# A nanobody against a WapI family immunity protein

The target was a WapI family immunity protein from Cytophagales: MNIHIGDNNEYLELGDIVTEGEGRGYTPTDSDFLLATIKLQLTGINTNIRATFMKGELNQFLTDLQKLYDTLKYEFVLSNLEDNIEVSFSPTPNGQIELKGCLRTQDYKSSVNFELTTDQTFIPKVINQLRSTLEQLENTV

The starting binder was a nanobody, numbered sequentially here: QVQLQESGGGLVQPGGSLRLSCAASGSISKYSLLGWYRQPPGKQREWVATISRKDKTVYADSVKGRFAISRDNAKNTVYLQMNDLKPEDTAVYYCNARIGDDDSWGQGTQVTVSS

Predicted starting complex, target first:
């Protein structure tokens, strides 16, 4: 279950999303925590960071993306509880979407600042991927 | 890896309060998540509360509004204030410190809520 933003060459991706119990090897709990892999691929840079997200953070991301798509005048930040990702999504006057952010490794020793520009065409696909992922996780026992 | 030791458990009547402490052998300020879990009798361990490196707190629905997690970095201690305790809160309570894929667990402290 992968959330892909960008093209095949340069992208930000949230992948391998599972409930935290399944991903960390302990018994599933009554928890809103998800384990995910954050991937950034740019020319010359490739990162792969495991991190915890709350279901509520991904639900908020879905809501924010919908509002950005509907208006093209809304700016928001995607971040997680562990501070491994902080990425702003900003529409530009010429109709593009600018991503600016920071990723931090699990041990907080390394970070990458990046910029990625795309247009609004990613948004409907990402919304569908997010919705499908969240629905599938709610049906898991 | 930090070593964790819980304390403050005991027997309390329904509606009562307890404050759990978790003393760490070293600095807790670097951990991305500090948390409390519990294992009720005959059941699996379940998540209770978490505090992030930036002091954002989150709670399981069953304890929201009754429990409060906090920490004191100077004392390397994590706390769980438990109010309005119910019989279903009876469990061994464990604290947890997490950075990346590394988890450290305490040995647990028993909380029993009984009239």

The site on the target combined hydrophobic Phe33 and Leu81, acidic Glu82 and Asp83, and loops around Arg24 and Tyr108. All structures and binding changes below were computational predictions, not laboratory observations. Each design was built on the best so far, called the working design.

## The centre of the site and its rim

Design 1 combined p.Leu33Thr, p.Ser52Tyr, p.Arg98Tyr and p.Asp101Glu. Binder Leu33 and Ser52 had rested on target Leu81, while Arg98 and Asp101 had formed salt bridges to target Glu20 and Arg50, respectively. With these substitutions, predicted binding appeared greatly diminished. No reliable binding arrangement emerged, so the cause could not be traced.

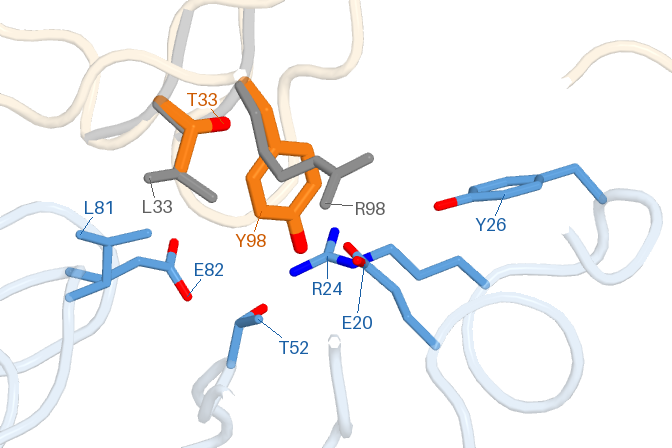
Substitutions p.Arg98Tyr and p.Leu33Thr, overlaid on the earlier pose near target Glu20, Arg24, Leu81 and Glu82, with old side chains gray, new ones orange and target residues blue. Dashes in these pictures mark polar contacts in a single prediction; a bond that most other predictions lack is treated as absent in the text.

Design 2 made one CDR2 substitution, p.Thr50Ala, where threonine had touched target Phe33. Predicted recognition improved, and this became the working design. Alanine held no steady contact, but binder Trp47 reached target Asp32 and binder Val58 reached target Leu81. Removing threonine may have let these neighbours settle closer.

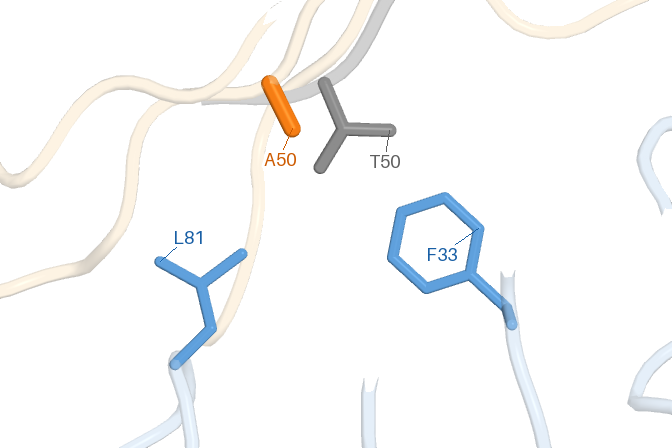
Substitution p.Thr50Ala beside target Phe33 and Leu81.

Design 3 introduced p.Ser32Ala and p.Ile99Leu. In CDR1, serine had hydrogen-bonded to target Glu82 and touched target Tyr108; in CDR3, isoleucine had grazed target Gln106. The variant was expected to bind more strongly, and both substitutions were kept. Binder Ala32 retained the packing without the hydrogen bond, Leu99 met target Tyr108, and Asp101 regained its bridge to target Arg50. Nonpolar cover for the tyrosine ring plausibly helped.

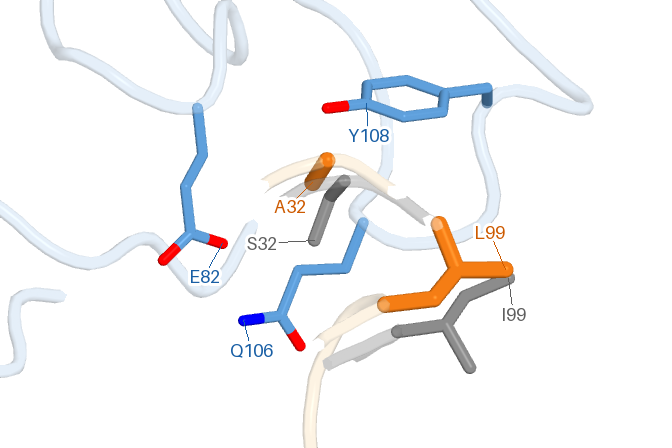
Substitutions p.Ser32Ala and p.Ile99Leu near target Glu82, Gln106 and Tyr108.

## Around target Glu82

Design 4 carried p.Leu33Tyr and p.Asp101Arg. The leucine had spanned target Phe33, Leu81 and Glu82, and the aspartate had paired with target Arg50. The variant bound far worse in the prediction. Tyrosine touched only target Phe33, arginine found no stable partner, and binder Arg98 lost a bridge to target Glu82. A poorly fitting ring and a positive charge near target Arg50 could both have contributed.

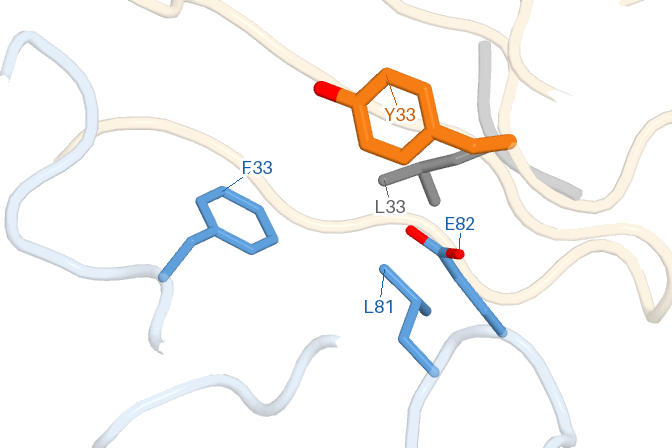
Substitution p.Leu33Tyr among target Phe33, Leu81 and Glu82.

Design 5 exchanged basic residues through p.Lys56Arg and p.Arg98Lys. Binder Lys56 had lain against target Leu81, while Arg98 had bridged target Glu20 and Glu82, close to the like charge of target Arg24. Modelled binding appeared essentially unaffected, and the working design stood. Those contacts persisted, and the new lysine added a hydrogen bond to target Thr52. Conserving charge probably preserved attraction and repulsion alike.

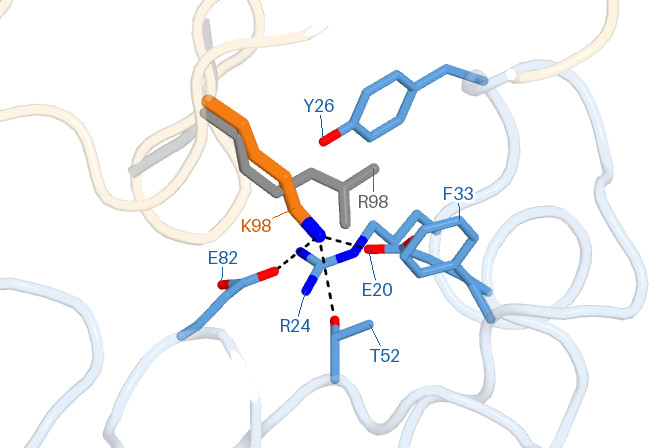
Substitution p.Arg98Lys near target Glu20, Arg24, Thr52 and Glu82.

Design 6 combined p.Lys30Arg, p.Ala32Gln, p.Leu33Met and p.Arg98Lys. Binder Lys30 had brushed target Tyr108, Ala32 had packed against it and target Glu82, and Leu33 and Arg98 sat as before. Predicted recognition was much poorer. Glutamine hydrogen-bonded to the backbone of target Gln106 and methionine kept leucine's partners, but binder Leu99 left target Tyr108 and Asp101 lost its bridge. The larger glutamine may have displaced CDR3.

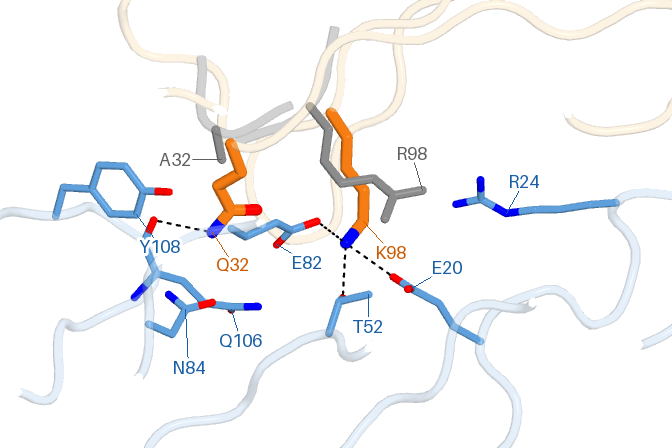
Substitutions p.Arg98Lys and p.Ala32Gln near target Glu20, Glu82, Gln106 and Tyr108.

## CDR3 and the target's Arg24 loop

Design 7 brought together p.Ala50Ile, p.Lys56Arg, p.Arg98Leu and p.Asp103Ser. Binder Ala50 had skimmed target Leu81 and Lys56 had leaned on it; Arg98 had bridged the two target glutamates, and Asp103 had paired with target Arg24. Stronger binding was predicted, and all four substitutions entered the working design.

Isoleucine packed against target Phe33 and Leu81, arginine bridged to target Glu57, leucine lay on target Arg24 and Tyr26, and serine hydrogen-bonded to the backbone of target Gly25. Binder Gly100 also gained a backbone hydrogen bond to target Gln106. Better packing and relief of repulsion from target Arg24 may have outweighed the lost salt bridges, although no single substitution could be credited.

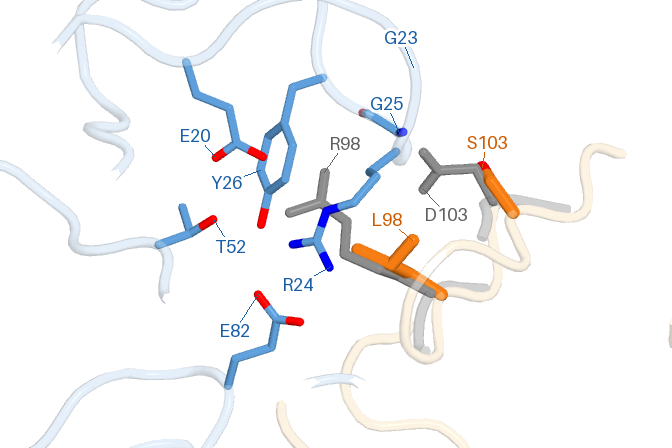
Substitutions p.Arg98Leu and p.Asp103Ser beside target Arg24, Gly25 and Tyr26.

Design 8 contained p.Ser52Thr, p.Arg56Lys, p.Leu98Arg and p.Ser103Glu. The first two original residues had contacted target Leu81, with arginine also bridging target Glu57; the others had lined the target's Arg24 loop. The variant was computed to bind worse. Binder Arg98 recovered its bridges, but the one to target Glu57 disappeared, as did both backbone hydrogen bonds of binder Gly100. Restoring a positive charge beside target Arg24 may have unsettled CDR3.

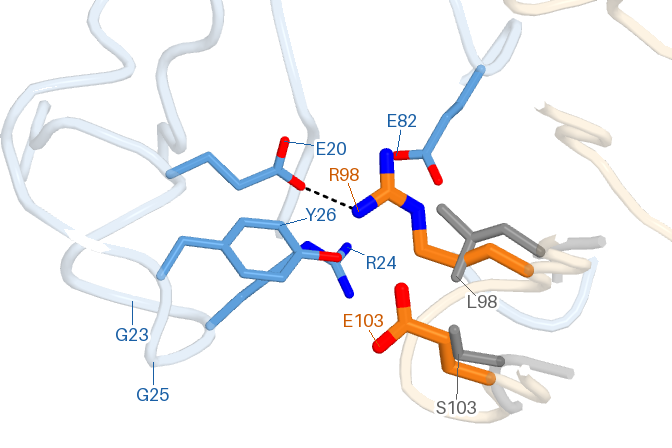
Substitutions p.Leu98Arg and p.Ser103Glu near target Glu20, Arg24, Tyr26 and Glu82.

Design 9 introduced p.Lys30Thr, p.Ile50Thr, p.Leu98Lys and p.Ser103Gly. Lysine had hardly reached target Tyr108, isoleucine had spanned target Phe33 and Leu81, and leucine and serine had touched target Arg24. Predicted binding appeared diminished. Binder Thr50 missed target Phe33, Gly103 held no contact, and Lys98 bridged the target glutamates while sitting near target Arg24. Again, salt bridges seemed a poor exchange for packing.

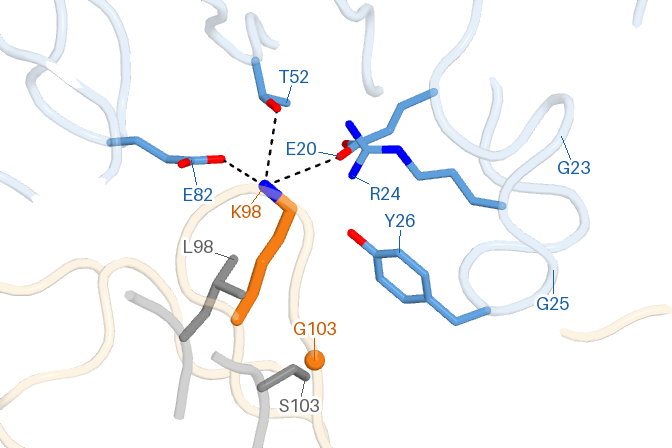
Substitutions p.Leu98Lys and p.Ser103Gly near target Glu20, Arg24, Gly25 and Glu82.

Design 10 carried p.Lys54Asn, p.Asn96Phe, p.Leu98Met and p.Asp101Phe. Lysine had bridged target Asp83 and Glu86, leucine had covered target Arg24 and Tyr26, and asparagine and aspartate had only skirted the target. Predicted recognition was poorer. The binder shifted, with Phe101 against target Arg24, Leu35 and Arg50, Met98 on target Phe33, and Asn54 hydrogen-bonded to target Asp83. The new packing apparently did not repay the lost bridges and binder Trp47 contacts.

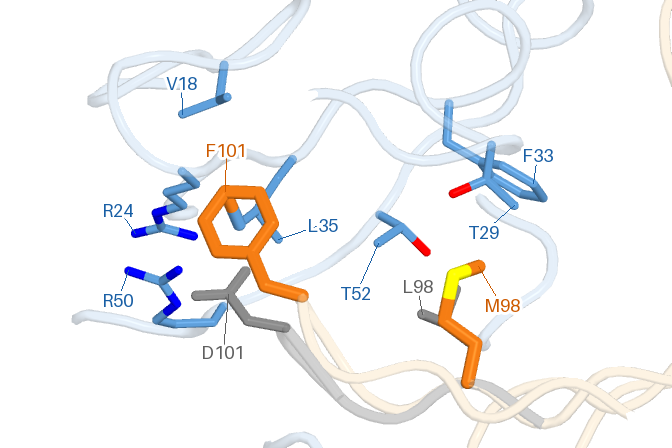
Substitutions p.Asp101Phe and p.Leu98Met near target Arg24, Phe33, Leu35 and Arg50, with the old binder overlaid on the new pose.

## CDR2 and the target's Tyr108 edge

Design 11 made only p.Ile50Val, shortening the side chain that had touched target Phe33 and Leu81. Much weaker binding was expected. Valine lost the former and scarcely reached the latter. Since alanine had outperformed threonine here, size alone was no explanation; a β-branched residue perhaps paid off only when long enough to reach both partners.

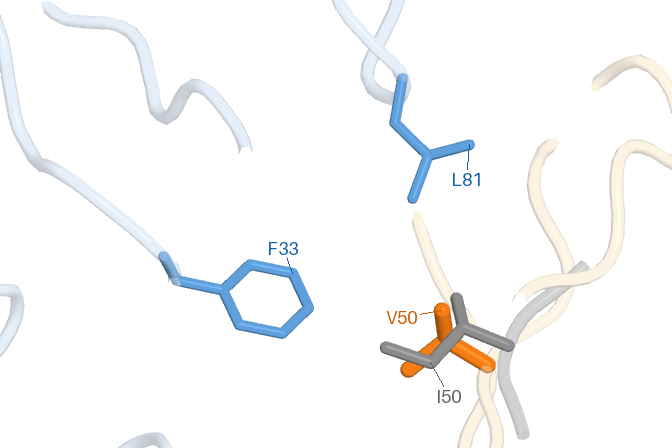
Substitution p.Ile50Val beside target Phe33 and Leu81.

Design 12 paired p.Arg56Ser with p.Leu99Phe. Arginine had engaged target Glu57 and Leu81, and leucine had rested on target Asp107 and Tyr108. The variant was predicted to bind far worse. Serine lost the salt bridge and most of the packing. Phenylalanine kept leucine's partners, but its bulk may have broken the backbone hydrogen bond between binder Gly100 and target Gln106, which disappeared.

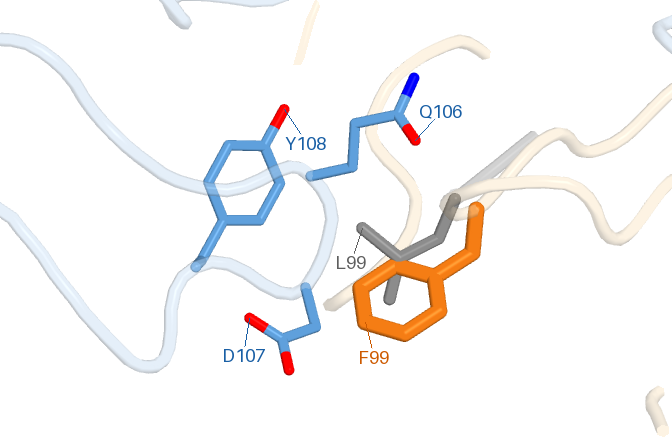
Substitution p.Leu99Phe near target Gln106, Asp107 and Tyr108.

Design 13 combined p.Lys54Asn, p.Leu98Ile, p.Leu99His and p.Gly100His. Lysine had bridged target Asp83 and Glu86, the leucines had packed on the target's Arg24 and Tyr108 loops, and glycine had hydrogen-bonded to both loops. Modelled binding appeared diminished. Binder Ile98 and His99 preserved the packing, but Asn54 traded the bridges for a hydrogen bond and His100 lost the link to target Gln106. These polar losses were the likeliest cause.

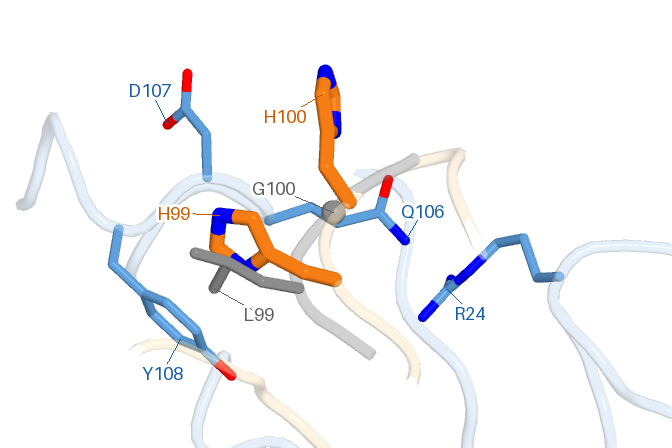
Substitutions p.Leu99His and p.Gly100His near target Arg24, Gln106, Asp107 and Tyr108.

Design 14 introduced p.Leu33Lys, p.Arg53Trp, p.Gly100Tyr and p.Asp101Gln. Leucine had touched target Leu81 and Glu82, arginine had lain on target Tyr108, glycine had made its backbone bonds, and aspartate had been marginal. Predicted recognition was far poorer. Lysine reached target Glu20 but left target Leu81, and tryptophan added contact with target Asp83. Tyrosine lost both backbone bonds and may have crowded binder Leu99, whose packing vanished.

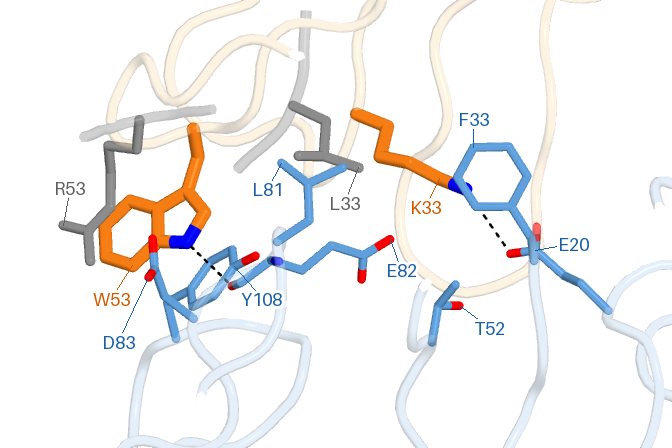
Substitutions p.Leu33Lys and p.Arg53Trp near target Glu20, Leu81, Asp83 and Tyr108.

Design 15 carried p.Arg53Ser and p.Ser103Ala. Arginine had contacted target Tyr108, and serine had touched target Arg24 and hydrogen-bonded to the backbone of target Gly25. Binding was expected to be on par with the working design, which was retained. Both positions largely lost contact, suggesting that neither contributed much.

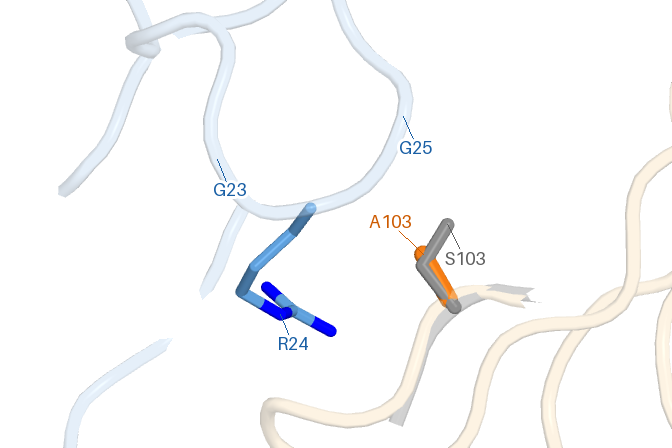
Substitution p.Ser103Ala beside target Gly23, Arg24 and Gly25.

## The interface as a whole

Design 7 was the best overall, with predicted binding far better than at the start: QVQLQESGGGLVQPGGSLRLSCAASGSISKYALLGWYRQPPGKQREWVAIISRKDRTVYADSVKGRFAISRDNAKNTVYLQMNDLKPEDTAVYYCNALLGDDSSWGQGTQVTVSS

It carried p.Ser32Ala, p.Thr50Ile, p.Lys56Arg, p.Arg98Leu, p.Ile99Leu and p.Asp103Ser.

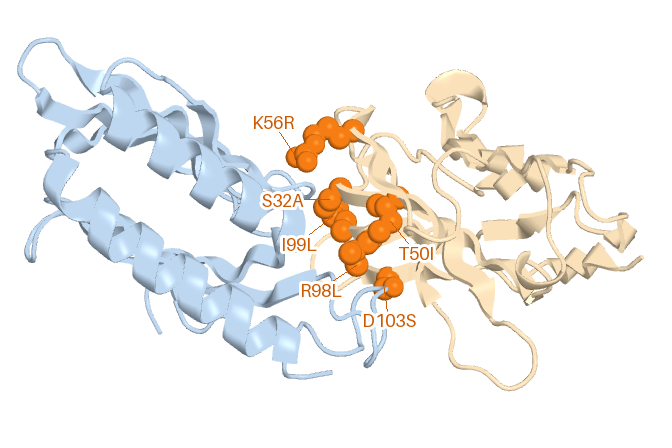
The final complex, with the target pale blue, the binder pale orange and side chains differing from the start as orange spheres.

The predictions favored an aliphatic centre, with binder Ile50 spanning target Phe33 and Leu81 and binder Leu33 against target Leu81 and Glu82. In CDR3 they favored Leu98 on target Arg24 and Tyr26, Leu99 on target Asp107 and Tyr108, and glycine at position 100, whose backbone bonded to both loops. Small Ala32 suited the edge of target Tyr108. Positive charge was favored at binder Lys54, facing target Asp83 and Glu86, and at Arg56, facing target Glu57, while binder positions 53 and 103 seemed tolerant.

The predictions argued most directly against valine or threonine at binder position 50. Less certainly, because these substitutions came in groups, they disfavored replacing binder Leu33, returning positive charge to position 98, and placing bulky rings at positions 99 to 101.